The target was 2-dehydropantoate 2-reductase, an enzyme of pantothenate biosynthesis. The site had two parts: an exposed face of strands and loops, and a neighbouring cleft lined with aromatic and polar side chains. All structures and outcomes here came from computational prediction, so real binding may differ.

Target sequence: MENTRSIGILGAGAMGTLFGARLARIGLDVTLVDVNDELLQALNRDGARCHTDEGLLQARVRAARAEQLTAGPALWLVFTKSAHTRAALQGIAHLIGPDTHFLSLQNGIGHADVLREMVPLERIALGVTTWPARVMSPGEVSSMGQGGIRFMPCDGQRSAVFDLLAEDLNRAGMHCSIDPQVQEAIWEKLAFNAAFNGVCAVTRQTVDGLANPQGEALLQRVLDEVLSVAHAHGVAASAERVGAAVRDALDHHRGHQPSMLQDLLAGRATETGAIHGAVLQVADRLGIAVPVTRTLHALVSLSGNAGAVAPR

Starting binder, 67 residues: EFTEEEREFLRSLSDEEFEELLREMREEFLEEEGDDPDKMEPFDALMTGLMREYYYENGYNPWLDEN

In silico complex, binder last:
């Protein structure tokens, strides 16, 4: 008799639905947790639906509010927006046991500090994903293109739980590696996001709107600041890799709105706290000035405040 | 397969306009044909094809598009 392995996914947005569909397709018992009832109903009715290079991937999942669950998996993927992660973790606190493990592939940094409120660091892993995912409708996502996953347990040690997770992600076709150098990738993506998401959100520009001398200079200033913080923090994030990624985005993306701009326009909370705010926290601890990044953080935060002037 | 005219039209859309197009197509399909499983599979294939055409032609970047 085979035991079906189970996995919990905290947050059923674009990434949660993508990972849920792919893991359910290979036979894992997937539970998605969210607070959006329309989304939960769609997921339970239709399964998780993901349009991929190979066609529509559709797989049965269970979707529930945290309070509806009396037992939970020993392994969770965290895909909540950073502003909601602590509340979501508190909502599943009754499901957390002595063997519960978490992987966060969320944007930004600082997630281990929140997760360690629930479990010790040896049961937490952090990483980065480059898999595309975009919500098309409730429970339906688009994932056109190829990506990868790199992660490492926070204590720097391999474990059976995380080794098996990497194996499952690879069986799901998601190109996963356990990578002791993952902090370089996390900070490189952080620098990219701090620059593009921040500048596009403040200026209400699409990516191609920054492909000019003023936009490129501003992006470069943010990159330089974030990379200087990474280097002082002991992370050898590559200016060359980040610069290449920025050039690629400027050359190949027409009319694209980065996720922070999308959030701002929709009146949703942005991830500026986990992106810009988290850089500022590290910079302040190290005594490093990051004035452009600090200004972007303030401007994005003010642009999202409830007291902002509303269109008439 | 998509015609050159269709490809050019898709390339002209912003992400927001493309998402609206898909939503409208889904609503129309569901109103007219949505309870027939034999018609759902071809519709899903059409939706996958539109997404493939739009996102590959517009240079999707996963660092920008996480939700």
């Amino acid at each position: 008799m085979e035991n079906t392995r189970s996995i919990g996914i905290l947050g059923a947005g674009a990434m949660g639905t993508l990972f849920g569909a792919r893991l359910a397709r290979i036979g894992l018992d997937v539970t998605l947790v969210d607070v959006n009832d329309e989304l939960l109903q769609a997921l339970n009715r239709d399964g998780a639906r993901c349009h991929t290079d190979e066609g529509l991937l559709q797989a049965r999942v269970r979707a529930a509010r945290a309070e509806q669950l009396t037992a939970g998996p020993a392994l969770w993927l965290v895909f909540t927006k950073s502003a909601h992660t602590r509340a979501a973790l508190q909502g599943i606190a009754h499901l957390i046991g002595p063997d519960t493990h978490f992987l966060s592939l969320q944007n930004g940094i600082g997630h281990a500090d929140v997760l360690r409120e629930m479990v010790p660091l040896e049961r937490i892993a952090l990483g980065v994903t480059t898999w595309p995912a975009r919500v098309m409708s409730p429970g339906e996502v688009s994932s056109m293109g190829q990506g990868g996953i790199r992660f490492m347990p926070c204590d720097g040690q391999r474990s059976a739980v995380f080794d098996l997770l990497a194996e499952d992600l690879n069986r799901a076709g998601m190109h996963c590696s356990i990578d002791p150098q993952v902090q370089e990738a996390i900070w490189e993506k952080l620098a990219f996001n701090a620059a593009f998401n921040g500048v596009c959100a403040v200026t209400r520009q699409t990516v191609d709107g920054l492909a000019n001398p003023q936009g490129e200079a501003l992006l470069q200033r943010v990159l330089d600041e974030v990379l200087s913080v990474a280097h002082a923090h002991g992370v050898a994030a590559s200016a060359e890799r980040v610069g290449a990624a920025v050039r690629d985005a400027l050359d190949h993306h027409r009319g694209h709105q980065p996720s922070m701009l999308q959030d701002l326009l929709a009146g949703r909370a942005t991830e500026t706290g986990a992106i810009h705010g988290a850089v500022l926290q590290v910079a302040d601890r190290l005594g490093i000035a990051v004035p452009v990044t600090r200004t972007l953080h303030a401007l994005v935060s003010l642009s999202g405040n409830a007291g902002a002037v509303a269109p008439r | 397969e998509f015609t050159e005219e269709e490809r050019e039209f898709l390339r002209s859309l912003s992400d927001e306009e493309f998402e609206e197009l898909l939503r409208e197509m889904r609503e129309e399909f569901l109103e007219e044909e949505g309870d027939d499983p034999d018609k759902m599979e071809p519709f899903d294939a059409l939706m996958t094809g539109l997404m493939r055409e739009y996102y590959y032609e517009n240079g999707y970047n996963p660092w920008l598009d996480e939700n």

The binder's second and third helices lay across the exposed face, around the target's His51, Arg134, Met136 and Met144. Its C-terminal tail ran into the cleft, near the target's Lys189, Phe192 and His256. This design served as the current lead at the outset.

The first variant combined Pro62Ile and Leu64Met, and predicted binding was reduced. Ile62 rested on the target's Thr130 just as proline had. Met64 kept the target's Phe192 and reached Ala249, but lost leucine's contacts with Phe196 and Pro258 and its backbone hydrogen bond to Ser259. Two more flexible residues may have seated the tail less well, though neither was tested alone.

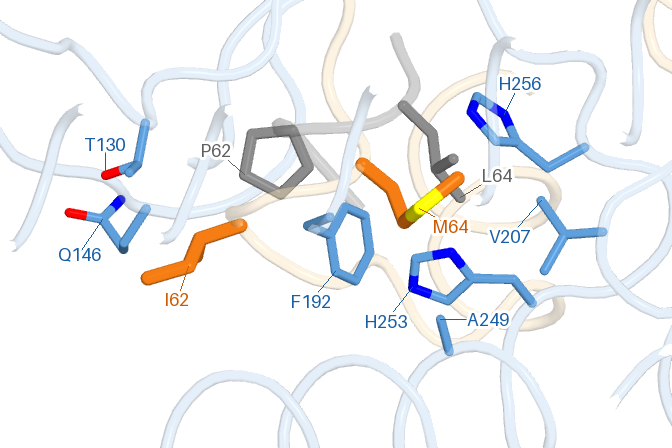
Leu64Met and Pro62Ile near the target's Thr130, Phe192 and His256, with old side chains gray, new ones orange and target residues blue. These views use one predicted model apiece and draw its polar contacts as dashes; the text goes by what most predictions agree on, which may be fewer bonds.

Next came Asp15Asn, Asp65Tyr and Glu66Ile, and predicted affinity decreased sharply. Both aspartates had formed salt bridges with the target's Arg134, and Glu66 had paired with its Lys189. Asn15 found no steady partner, while Tyr65 lay against the target's Thr130 and Lys189, and Ile66 against its His256. That packing apparently could not replace the lost charge pairs.

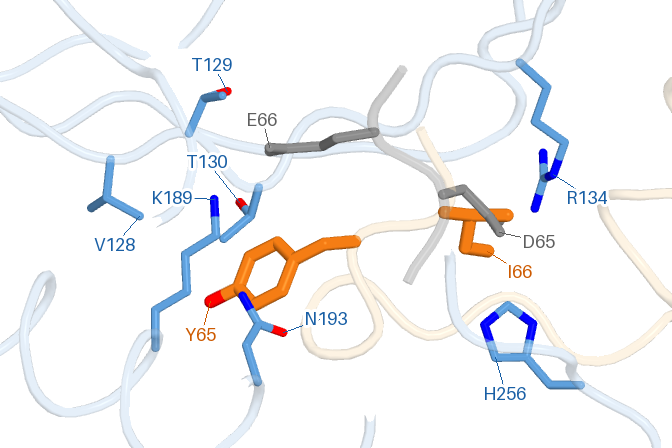
Glu66Ile and Asp65Tyr near the target's Arg134, Lys189 and His256, with the old binder laid onto the new pose.

Trp63Arg, made alone, was expected to hurt binding. The indole had nestled among the target's Thr130, Glu188, Lys189, Phe192 and Ala245, whereas arginine only grazed Asp248. The neighbouring binder residues Pro62 and Leu64 also lost contacts, suggesting that the broad ring helped hold the whole tail in place.

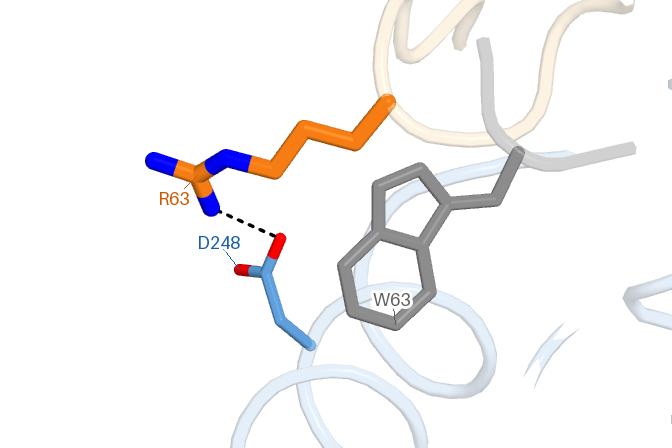
Trp63Arg beside the target's Asp248, with the old binder laid onto the new pose.

A variant with Leu22Ile, Arg52Gly and Tyr60Phe was predicted to bind more weakly. Position 22 only brushed the target's Met136 either way. Gly52 gave up arginine's hydrogen bond to the backbone of the target's Asp53 and most of its contact with Met144. Phe60 traded packing on the target's Pro132 for a backbone hydrogen bond to His253. Glycine, which also tends to destabilize helices, was a plausible but unproven culprit.

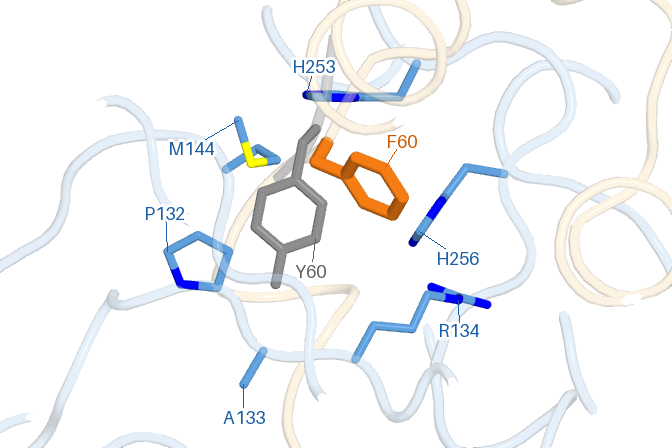
Tyr60Phe near the target's Pro132, Met144 and His253.

With Trp63Gln and Asn67Phe, predicted binding was greatly reduced. Gln63 made no lasting contact with the target. Phe67, replacing an asparagine that had hardly engaged, settled on the target's Lys189 and Phe192, part of tryptophan's former surface. An aromatic ring delivered from the end of the chain seemed a poor substitute.

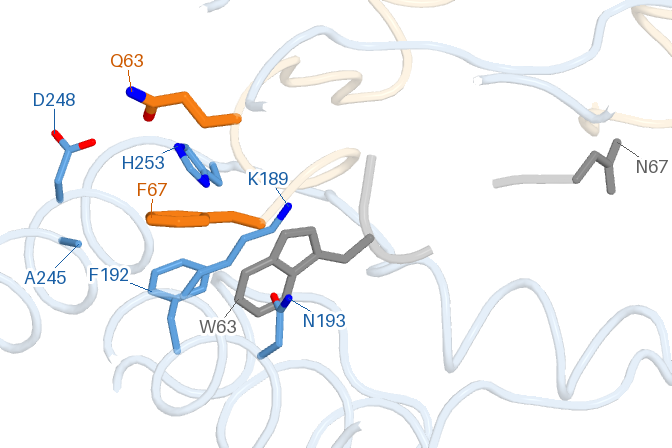
Asn67Phe and Trp63Gln near the target's Lys189, Phe192 and Ala245, with the old binder laid onto the new pose.

Tyr56Lys together with Asn67Tyr decreased predicted affinity. Tyr56 had hydrogen-bonded to the target's Asp53 and leaned on Met144, and lysine did neither, despite having a charge that might have suited Asp53. Tyr67 gained packing on the target's Met15, Phe79 and Gln106, but the extra contact did not make the pair a net gain.

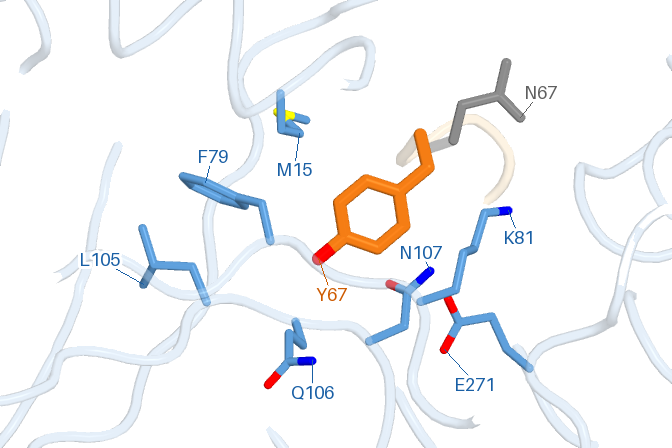
Asn67Tyr near the target's Met15, Phe79 and Gln106.

The variant carrying Arg26Lys and Glu66Gln was predicted to bind more tightly. Lys26 preserved the salt bridge to the target's Glu140, although it sat near the like-charged Arg49. Gln66 replaced the salt bridge to the target's Lys189 with a hydrogen bond and added another to the backbone of Trp131. An amide can donate as well as accept hydrogen bonds, which may have suited this spot. Both swaps were carried into the current lead.

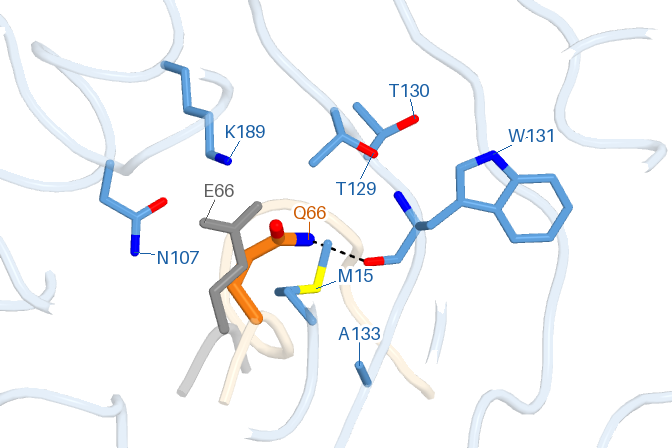
Glu66Gln near the target's Trp131, Ala133 and Lys189.

Glu19Tyr, Met51Leu and Leu64Phe followed, and were expected to hurt binding badly. Tyr19 picked up packing on the target's Met136, and Phe64 extended leucine's reach to Val207 and Ala249. Leu51, however, no longer touched the target's Ser142, and the binder's Lys26 and Asp44 lost their salt bridges. The helices may have sat less well on the exposed face.

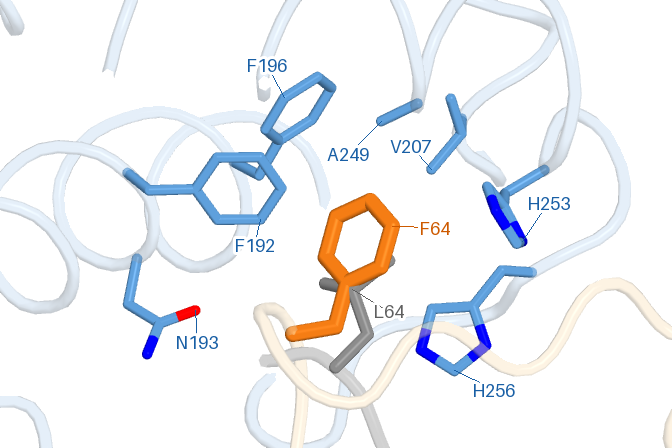
Leu64Phe near the target's Phe192, Phe196, Val207 and Ala249.

Combining Tyr55Arg, Leu64Arg and Asn67Asp caused a large drop in predicted affinity. Arg55 hydrogen-bonded to the backbone of the target's Met144 but lost tyrosine's packing on Arg134, itself positively charged. Arg64 left the target's Phe192, Phe196 and Pro258 for His253 and His256, perhaps because a bulky charge was unwelcome among nonpolar rings. Asp67 kept a backbone hydrogen bond to the target's Ala133.

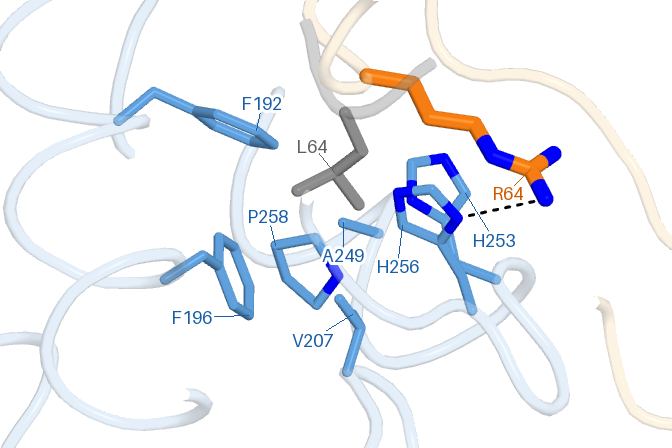
Leu64Arg near the target's Phe192, Phe196, His253 and His256.

For Asp44Phe, Tyr55Trp and Asn61Thr, predicted binding was much weaker. Asp44 had paired with the target's Arg49, Tyr55 had covered its Arg134 and Met144, and Asn61 had rested on its His253. The variant could not be placed reliably on the target, so there were no trustworthy new contacts to explain the result.

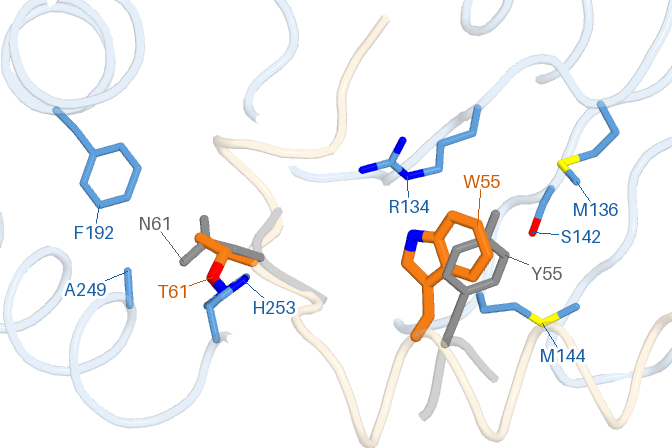
Asn61Thr and Tyr55Trp near the target's Arg134, Met144 and His253.

Glu16Asn, Glu19Tyr and Leu64Phe together improved predicted binding. Glu16 had lacked a steady partner, but Asn16 hydrogen-bonded to the target's Arg134 and Gln257. Tyr19 spread over the target's Arg134, Met136 and Ser142, hydrogen-bonding to the serine, and Phe64 again added Val207 and Ala249. The same tyrosine and phenylalanine had fared badly alongside Met51Leu, so the difference lay in keeping Met51, gaining Asn16, or both. All three swaps joined the current lead.

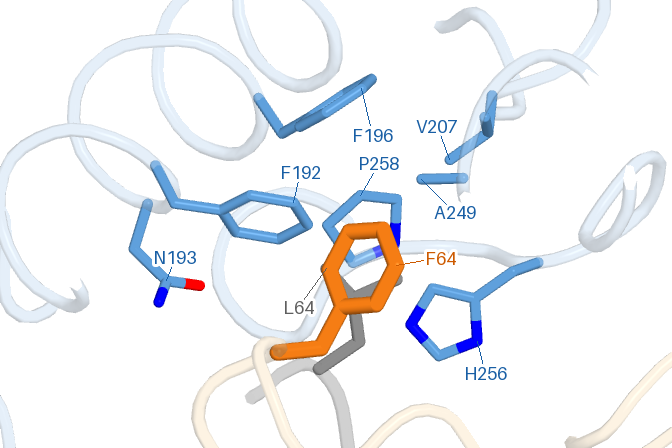
Leu64Phe among the target's Phe192, Phe196, His256 and Pro258.

The pair Met40Tyr and Gln66Leu greatly decreased predicted affinity. Met40 had only skimmed the target's Arg49, and tyrosine made no stable contact. Leu66 packed on the target's Met15, Asn107 and Thr129 but lost glutamine's hydrogen bond to the Ala133 backbone, hinting again that this position preferred a polar tip. Far along the chain, the binder's Asn16 also lost its hydrogen bonds.

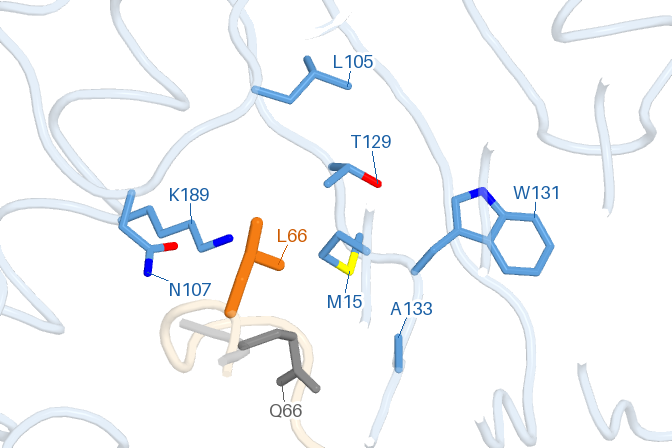
Gln66Leu near the target's Met15, Asn107, Thr129 and Ala133.

On its own, Arg52Glu was predicted to bind far more weakly. Arginine had donated a hydrogen bond to the backbone of the target's Asp53. Glutamate could not do that, found no other partner, and may have been repelled by the aspartate. The binder's Asn16 came away from the target's Arg134 and Gln257 too, so the effect seemed to spread across the interface.

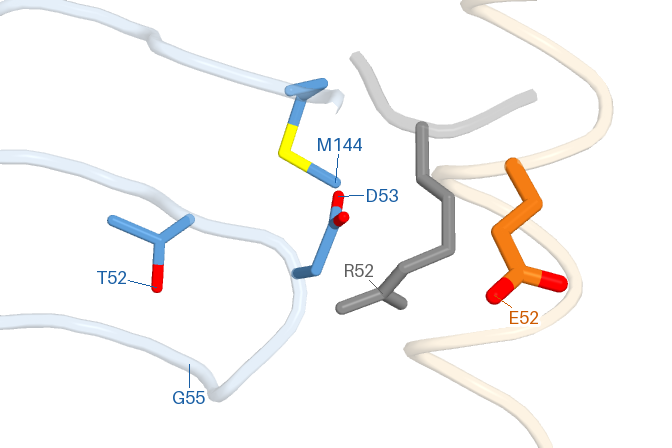
Arg52Glu near the target's Thr52, Asp53 and Met144.

Met47Leu with Phe64Ser left predicted binding essentially unchanged. Leu47 kept methionine's contact with the target's Met136 and added His51. Ser64 surrendered all of the ring's packing and instead hydrogen-bonded to the target's His256. Either Leu47 compensated or Phe64 mattered less than its contacts implied. Neither swap was kept.

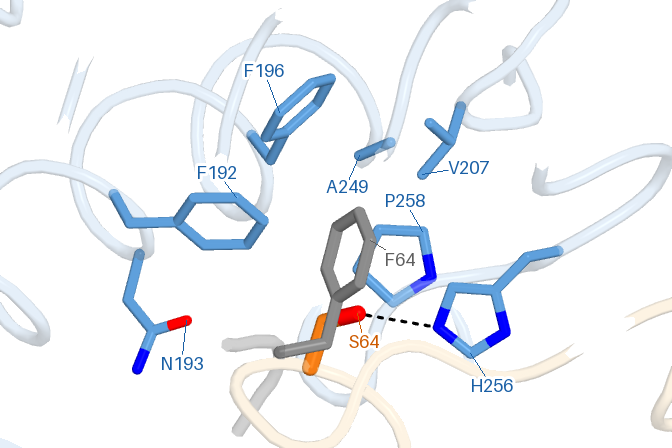
Phe64Ser near the target's Phe192, Phe196 and His256.

Asn16Gly, Met51Lys and Tyr55Phe were expected to hurt binding severely. The swaps removed the amide that had bonded to the target's Arg134 and Gln257, put a charge where methionine had packed between its His51, Met136, Ser142 and Met144, and took the hydroxyl off the ring beside its Gly145. No dependable binding arrangement emerged, so blaming the charge at 51 remained a guess.

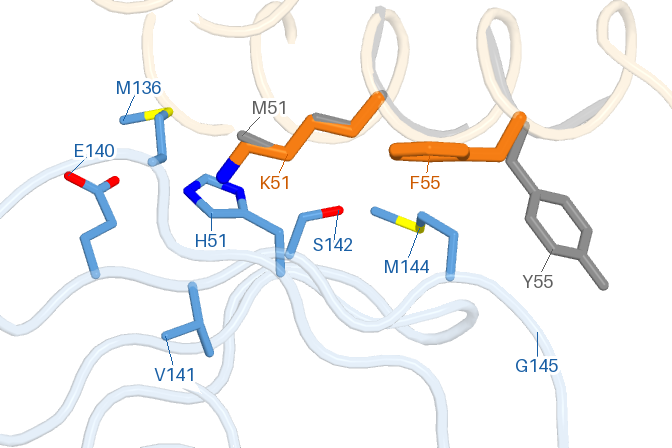
Met51Lys and Tyr55Phe near the target's His51, Met136 and Met144, with the variant laid onto the earlier design's pose.

The single swap Asp65Ser increased predicted affinity. In the current lead, Asp65 had formed a salt bridge with the target's Lys189 and a side-chain hydrogen bond to Asn193. Serine gave those up, kept the backbone bond to Asn193, and hydrogen-bonded to the target's Asn197 and Ser259. A small hydroxyl probably fitted this polar recess better and cost less to bury than a carboxylate. The swap was kept.

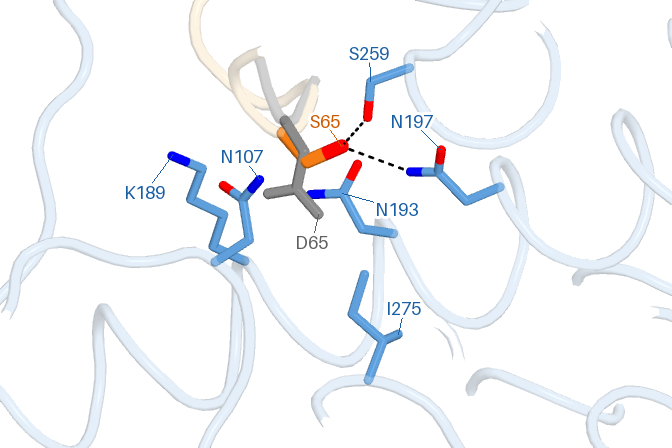
Asp65Ser near the target's Lys189, Asn193, Asn197 and Ser259.

That variant was the best overall, with a confidently modelled interface and predicted binding far better than at the start. It carried Glu16Asn, Glu19Tyr, Arg26Lys, Leu64Phe, Asp65Ser and Glu66Gln.

Final sequence: EFTEEEREFLRSLSDNEFYELLREMKEEFLEEEGDDPDKMEPFDALMTGLMREYYYENGYNPWFSQN

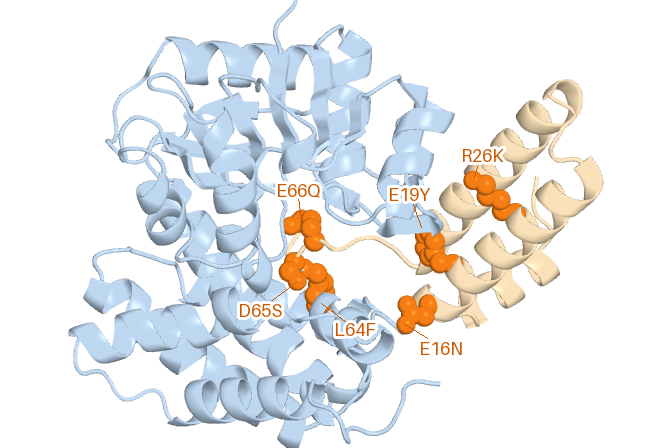
The whole final complex, with the target pale blue, the binder pale orange and side chains that differ from the start as orange spheres.

In the cleft, the predictions favored tryptophan at binder position 63 against the target's Lys189 and Phe192, with small or neutral polar residues just after it: serine at 65 and, on less direct evidence, glutamine at 66. Phenylalanine filled the nonpolar patch at 64, though serine was tolerated there alongside Leu47.

On the exposed face, they favored arginine at 52 beside the target's Asp53. Grouped swaps also supported Asn16, Tyr19, Met51 and Tyr55 around the target's Arg134, Met136 and Met144, and Tyr56 nearby. The best design kept salt bridges from Asp15, Lys26 and Asp44 to the target's Arg134, Glu140 and Arg49, respectively.

The clearest things to avoid were an acid at 52 and replacing the tryptophan at 63 with a polar side chain. Variants with greasy or aromatic residues at 65 to 67, arginine at 64, or a swap at 51 were also disfavored, though always in company with other changes.